Mutating a minibinder against the acetyltransferase NatE

The target was the N-terminal methionine N(alpha)-acetyltransferase NatE from Rotaria.

Target sequence: MNRFFSRRIKKAKKNSSSIQIYHHRLFPWEDLIDVLYPLFYADYQYEDLIALINAANHIFCAYDENEGCVGCALLKDSSIRGLYVSLFGVRQSSQHRGVGTQLLEKIIRWARRTYYRFISLHVHVLNHKAIGLYEKVGFRKEDYLTNFYYQSSKPKPDAFQMILYLR

Starting binder, 63 residues: MDKEKFKKLLDEYGEISPIPKPDLKVILENFDNKSEEEQEKLYNVFKELLELKKKKKEEKKKQ

Predicted starting complex, target first:
Amino acid sequence: MNRFFSRRIKKAKKNSSSIQIYHHRLFPWEDLIDVLYPLFYADYQYEDLIALINAANHIFCAYDENEGCVGCALLKDSSIRGLYVSLFGVRQSSQHRGVGTQLLEKIIRWARRTYYRFISLHVHVLNHKAIGLYEKVGFRKEDYLTNFYYQSSKPKPDAFQMILYLR
Amino acid sequence: MDKEKFKKLLDEYGEISPIPKPDLKVILENFDNKSEEEQEKLYNVFKELLELKKKKKEEKKKQ
Repeated sequence: MNRFFSRRIKKAKKNSSSIQIYHHRLFPWEDLIDVLYPLFYADYQYEDLIALINAANHIFCAYDENEGCVGCALLKDSSIRGLYVSLFGVRQSSQHRGVGTQLLEKIIRWARRTYYRFISLHVHVLNHKAIGLYEKVGFRKEDYLTNFYYQSSKPKPDAFQMILYLR
Repeated sequence: MDKEKFKKLLDEYGEISPIPKPDLKVILENFDNKSEEEQEKLYNVFKELLELKKKKKEEKKKQ
């Protein structure tokens, strides 16, 4: 009975079982740059990424057993007991494997067990994939900010502020 | 370190960086919670990065 049940669990979809999320105390600079720079180079220079990493209070990374670091989140403490997501990214080659969901769920569980009252972020209004992911894990649109990304050449440089309340 | 001095640096950095102003504001809000050593390190990092961005911007104008 236990063997039959264990075999059925092994047949569960592989993509969700191969990812480990790690909350780093010592910042993994090479992993962070390798994941984030290809995702953000159109808008951010290396100096901007270095600035955001240096300013981060908490860093979470997602690791694949075969590919290494495939996702990162840079987090800052904001206001009394707020948590702000500065950058969040998953390697393009890994984006269809639930990595983003697992990374966010780990961050949310950790934040709920610590002191935080809410998690907040900004997202480009046309980034439907990211918005869908954030809504799936419990974020809600709280504000619409016109011209938020005013240095962007995109036709609609607006953002949603999204918030997840933790209680 | 003087928080107003750091604020002026972040304001200048924000004029030539795509980092959103709310993100920079959070960095400033956190500054008082850091030790004096951590404050000086963060200030010096942003000062150095600002100078690098200015240099890259100047080099781009010469092309």

All structures and binding changes described here were predicted by computer, and none was measured.

Step 1. Versus the parent, here the starting binder, the leucine 42 to phenylalanine mutant was predicted to bind far worse. Leu42, in the binder's third helix, had rested against the target's Asn54. The mutant could not be placed reliably on the target, so its contacts were unknown. A rigid aromatic ring may have needed more room than the branched leucine, and the mutation was dropped.

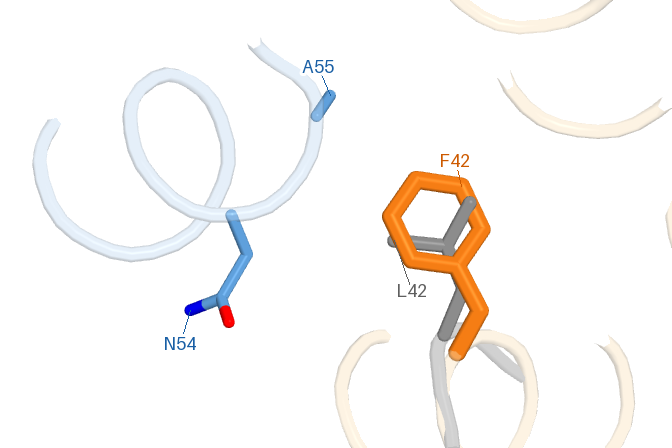
Leucine 42 to phenylalanine, laid onto the parent's pose beside Asn54 and Ala55, with the old side chain gray, the new one orange and target residues blue. Here and below, any dashes link polar atoms that lie close in one sampled model; a bond that most other predictions lack is treated as absent in the text.

Step 2. Judged against the parent, the aspartate 23 to methionine variant had a firmer predicted hold. Asp23, in the binder's second helix, had formed a salt bridge with the target's Lys76, hydrogen-bonded to Ser86 and touched Tyr84. Met23 gave up the polar bonds and packed against Leu52, Tyr84 and Ser86. A flexible nonpolar chain probably suited this partly hydrophobic site better than a charge that had to shed water. The variant became the parent, although the binder's Lys34 now lay near the similarly charged target Lys76.

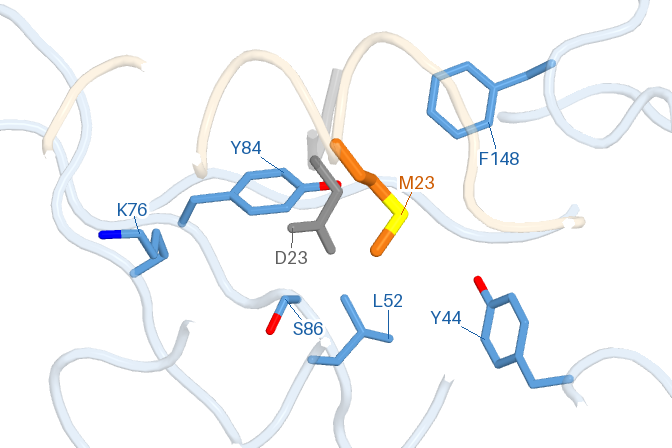
Aspartate 23 to methionine, with the target's Tyr44, Leu52, Lys76, Tyr84, Ser86 and Phe148.

Step 3. Proline 20 to leucine was evaluated, and this binder was predicted to bind much more weakly than the parent. Pro20, in the loop between the binder's first two helices, had lain against the target's Phe148 and Tyr149. Leu20 met Tyr44, Asp48 and Leu52 instead. Along the loop, Ser17 lost its backbone hydrogen bond to the target's Gln151, and Pro18 traded the target's Asp43 and Tyr44 for Tyr150. Proline restricts the backbone, so removing it may have let the loop rearrange. The parent was retained.

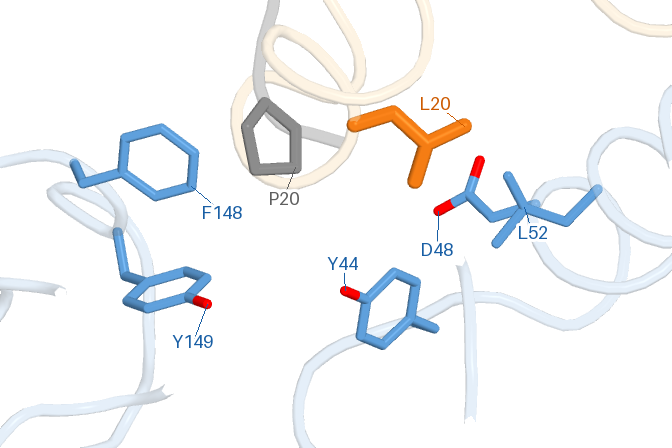
Proline 20 to leucine, with the target's Tyr44, Asp48, Leu52, Phe148 and Tyr149.

Step 4. The modelled interaction of the proline 20 to serine variant lost a great deal of strength against the parent. No dependable bound structure emerged. Small, polar serine offered neither proline's stiffness nor its nonpolar surface for the target's Phe148 and Tyr149, and either loss could have mattered. Pro20 stayed.

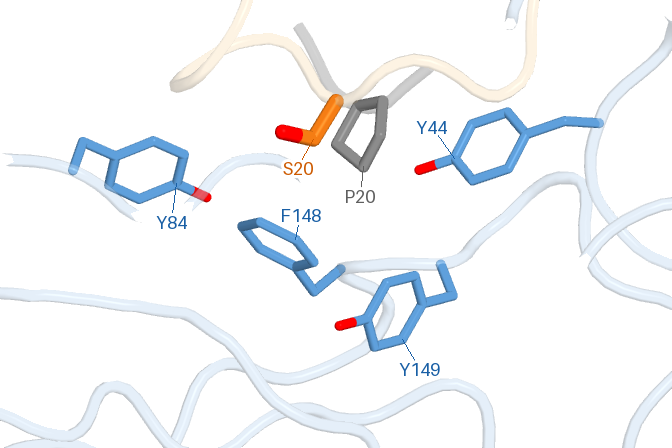
Proline 20 to serine, with the target's Tyr44, Tyr84, Phe148 and Tyr149.

Step 5. Versus the parent, methionine 23 to asparagine was predicted to bind far worse. Asn23 hydrogen-bonded to the target's Lys76 and still touched Tyr84, but gave up methionine's packing on Leu52 and Ser86. Both short polar residues at this position, aspartate and asparagine, had now trailed methionine. This suggested that filling the site mattered more than bonding to Lys76 from here, and Met23 was kept.

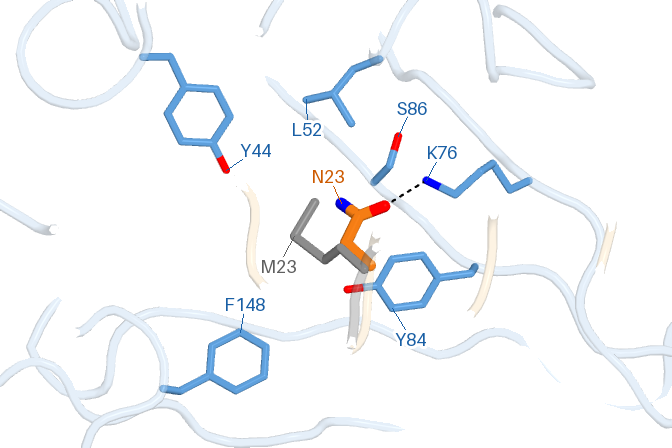
Methionine 23 to asparagine, with the target's Tyr44, Leu52, Lys76, Tyr84, Ser86 and Phe148.

Step 6. Judged against the parent, the lysine 53 to arginine variant had a much looser predicted hold. Lys53, in the binder's third helix, had hydrogen-bonded to the target's Gln45, lain along Glu47 and formed a salt bridge with Asp48. Arginine preserved the positive charge, yet the complex could not be modelled with confidence. Its broad, flat guanidinium group perhaps did not fit where lysine's compact amine had. The mutation was discarded.

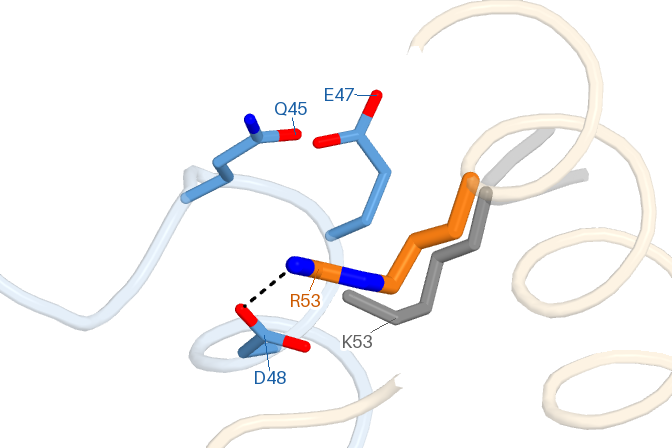
Lysine 53 to arginine, with the target's Gln45, Glu47 and Asp48.

Step 7. Leucine 49 to tyrosine was evaluated, and this binder was expected to bind more weakly than the parent. Leu49, also in the third helix, had nestled against the target's Glu47, Ile50 and Ala51. Tyr49 kept Glu47 and Ile50 but left Ala51, which the binder's Val45 now touched, while the binder's Lys56 stopped packing on Glu47. The larger ring apparently sat less snugly on the target helix, and leucine remained.

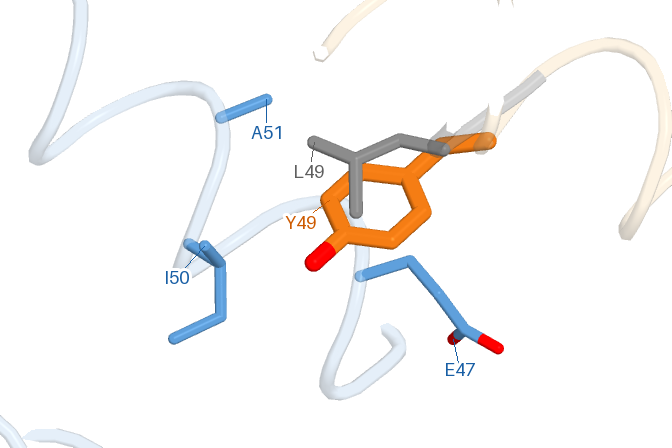
Leucine 49 to tyrosine, with the target's Glu47, Ile50 and Ala51.

Step 8. The computed interaction of the serine 17 to valine variant lost much strength against the parent. Ser17, in the same binder loop as Pro20, had hydrogen-bonded to the target's Asp48 and, through its backbone, to Gln151. The variant had no trustworthy placement. Valine has no hydroxyl to offer a carboxylate, which plausibly contributed to the loss. It was not kept.

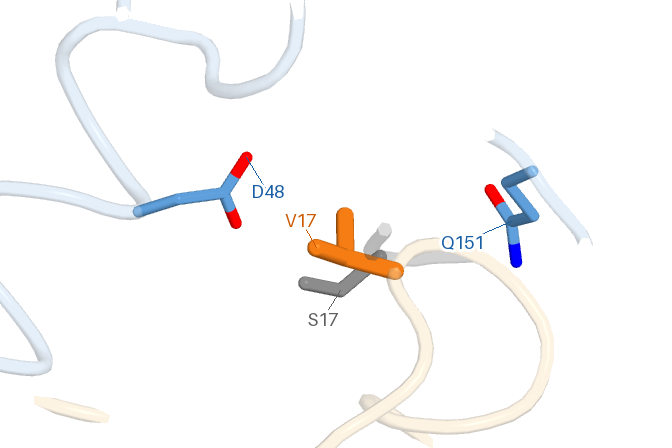
Serine 17 to valine, laid onto the parent's pose beside the target's Asp48 and Gln151.

Step 9. Versus the parent, serine 17 to methionine was predicted to bind far worse. Again the bound arrangement was uncertain. Methionine is unbranched and flexible, so valine's branching was unlikely to be the whole problem. Both residues were larger than serine, and neither could replace its side-chain hydrogen bond to the target's Asp48. Ser17 stayed.

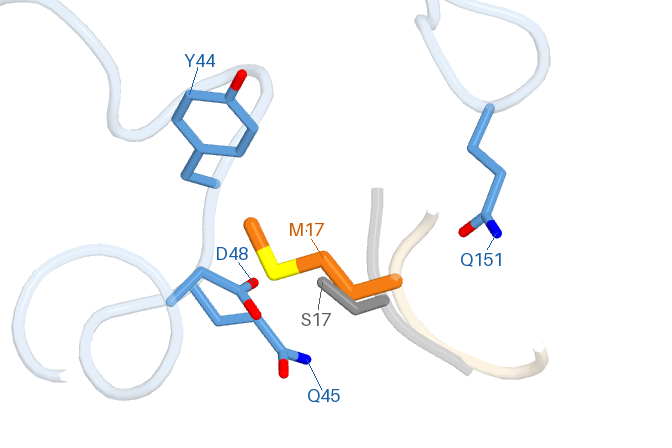
Serine 17 to methionine, laid onto the parent's pose beside the target's Tyr44, Gln45, Asp48 and Gln151.

Step 10. Judged against the parent, the lysine 34 to tyrosine variant had a firmer predicted hold. Lys34, in the loop after the binder's second helix, had placed a positive charge close to the target's Lys76. Tyr34 removed that charge and hydrogen-bonded to both Lys76 and Asn57. Relief of repulsion and the new bonds probably both helped, though one mutation could not separate them. This variant, carrying Met23 and Tyr34, became the parent.

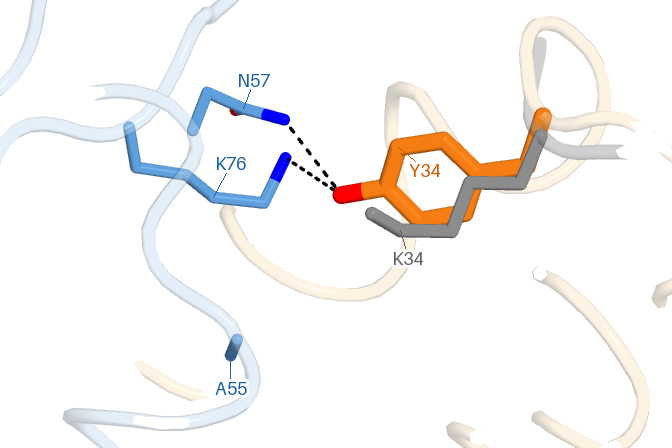
Lysine 34 to tyrosine, with the target's Ala55, Asn57 and Lys76.

Step 11. Isoleucine 19 to asparagine was evaluated, and this binder was predicted to bind more weakly than the parent. From the binder's first loop, Ile19 had packed against the target's Tyr44, Asp48 and Leu52. Asn19 retained only Tyr44 and added a hydrogen bond to the backbone of Asp43. The binder shifted on the target, and its Pro20 came away from Phe148 and Tyr149. Isoleucine's nonpolar bulk seemed to anchor the loop in a way the new bond could not, so it was retained.

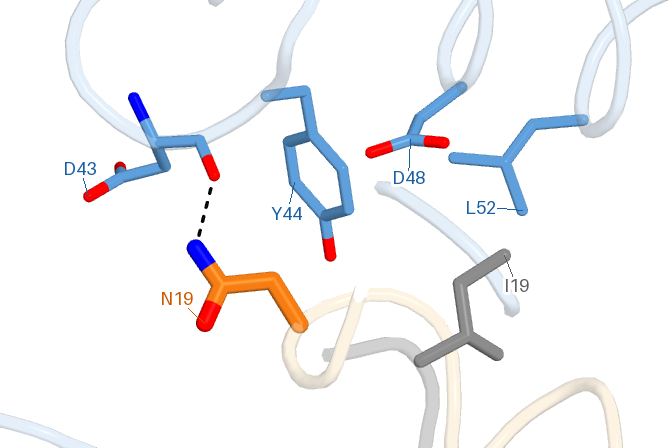
Isoleucine 19 to asparagine, with the target's Asp43, Tyr44, Asp48 and Leu52.

Step 12. The modelled interaction of the glutamate 29 to asparagine variant lost strength against the parent. Glu29, just past the binder's second helix, had hydrogen-bonded to the backbone of the target's Ser79. Asn29 made no lasting contact with the target. Being shorter and uncharged, it probably lacked the reach or the strength to hold that bond. The parent was unchanged.

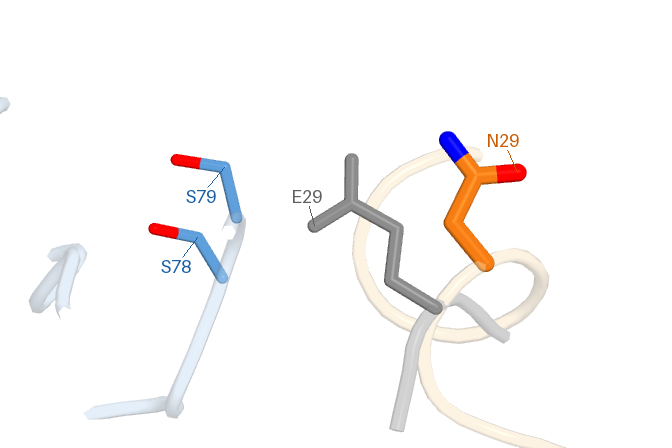
Glutamate 29 to asparagine, with the target's Ser78 and Ser79.

Step 13. Versus the parent, serine 17 to glutamine was predicted to bind far worse. In this parent, Ser17 bonded to the target's Asp48 and, by its backbone, to Tyr150. Glutamine can donate hydrogen bonds, but like valine and methionine it yielded no credible complex. Polarity alone was therefore insufficient, and the site appeared to need serine's small size, perhaps along with its hydroxyl. Ser17 was kept.

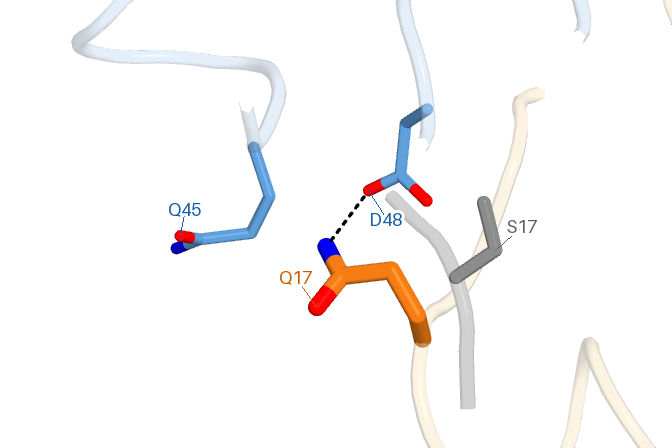
Serine 17 to glutamine, with the target's Gln45 and Asp48.

Step 14. Judged against the parent, the lysine 56 to glutamate variant had a firmer predicted hold. Lys56, late in the binder's third helix, had packed on the target's Glu47 and formed a salt bridge with it. Glu56 instead set one negative charge near another, which would normally be unfavorable. Farther away, the backbone of the binder's Val26 gained a hydrogen bond to the target's Lys76. The local contacts did not explain the improvement. Glu56 joined Met23 and Tyr34 in the new parent.

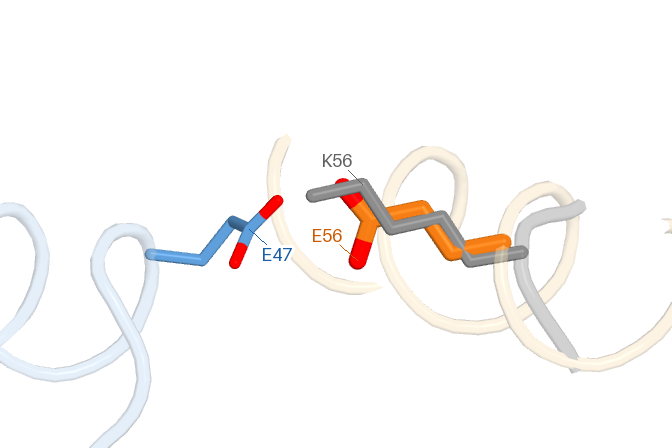
Lysine 56 to glutamate, with the target's Glu47.

Step 15. Proline 20 to leucine was evaluated again, and this binder was predicted to bind about as strongly as the current parent. As in step 3, Leu20 exchanged the target's Phe148 and Tyr149 for Tyr44, Asp48 and Leu52, and the binder's Ser17 and Pro18 lost contacts. This time the binder shifted, and its Met23, Val26 and Ile27 gained packing on the target's Ala55, Ser78 and Lys76, respectively. That may have offset the losses. The mutation's cost evidently depended on the rest of the binder, but with no gain it was not adopted.

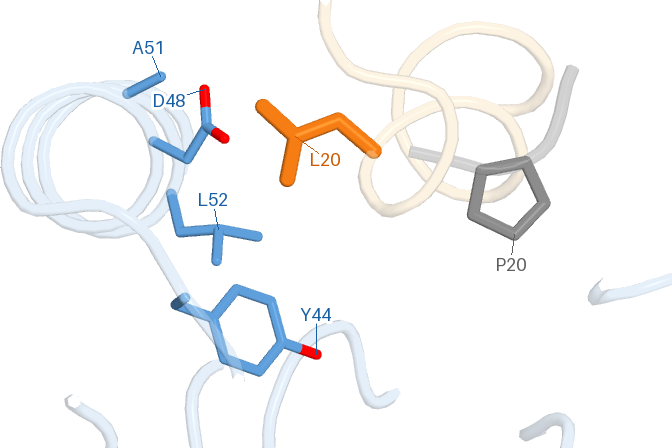
Proline 20 to leucine, with the old binder laid onto the new pose beside the target's Tyr44, Asp48, Ala51 and Leu52.

Step 16. The computed interaction of the lysine 53 to tyrosine variant lost a great deal of strength against the parent. Tyrosine could not reproduce lysine's salt bridge to the target's Asp48, and no reliable placement was found. Since arginine had also fared badly, the site by the target's Gln45, Glu47 and Asp48 seemed to favor lysine's slender shape, probably together with its charge. Lys53 remained.

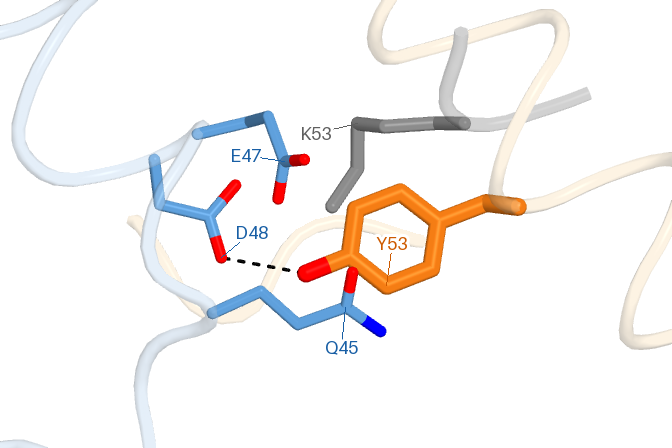
Lysine 53 to tyrosine, with the target's Gln45, Glu47 and Asp48.

Step 17. Versus the parent, glutamate 48 to lysine was predicted to bind worse. Neither residue at this position in the binder's third helix made steady contact with the target. Elsewhere, the binder's Asn30 gained a hydrogen bond to the backbone of the target's Ser78, while Val26 lost its backbone bond to Lys76. Any effect was presumably indirect, and the contacts left its cause unclear. The mutation was dropped.

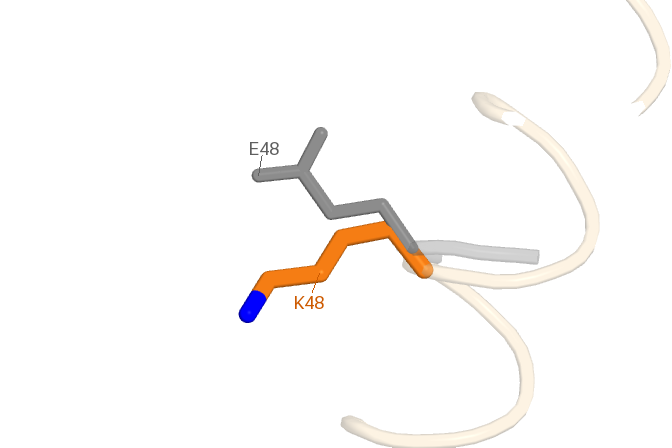
Glutamate 48 to lysine, with no target residue close enough to be drawn.

The best design was the variant from step 14, combining aspartate 23 to methionine, lysine 34 to tyrosine and lysine 56 to glutamate. It was predicted to bind far better than the starting binder, with a confidently modelled interface.

Final sequence: MDKEKFKKLLDEYGEISPIPKPMLKVILENFDNYSEEEQEKLYNVFKELLELKKKEKEEKKKQ

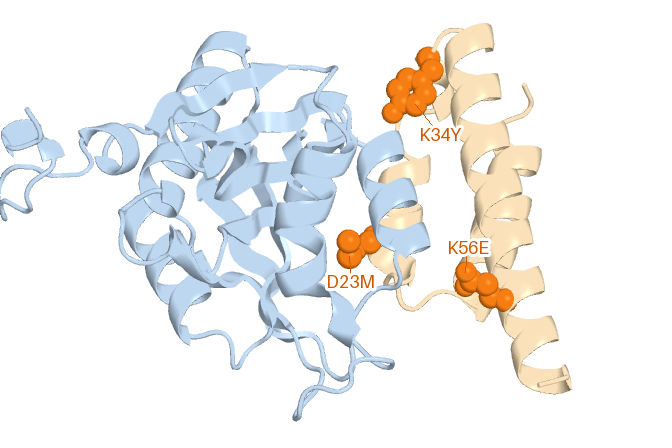
The whole final complex, with the target pale blue, the binder pale orange and the side chains that differ from the start as orange spheres.

Around the target's Asp48, the predictions favored precisely fitted polar partners: a small serine at binder position 17 and a lysine at 53, supported by a hydrogen bond from the untested Tyr13. Around the target's Tyr44, Leu52, Tyr84 and Phe148, they favored nonpolar side chains, namely isoleucine at binder position 19, proline at 20 and methionine at 23. Leucine matched proline at 20 in only one of the two parents that received it.

Along the target helix from Glu47 to Ala55, the predictions preferred leucine to the aromatic residues tried at binder positions 42 and 49. Near the target's Asn57, Lys76 and Ser79, they favored hydrogen-bonding partners with enough reach, tyrosine at binder position 34 and glutamate at 29. Glutamate was also preferred to lysine at binder positions 48 and 56, without a clear structural reason.

The choices to avoid, according to these predictions, were bulkier side chains at binder positions 17, 42, 49 and 53, short polar residues at 19, 20 and 23, and a positive charge at 34 beside the target's Lys76.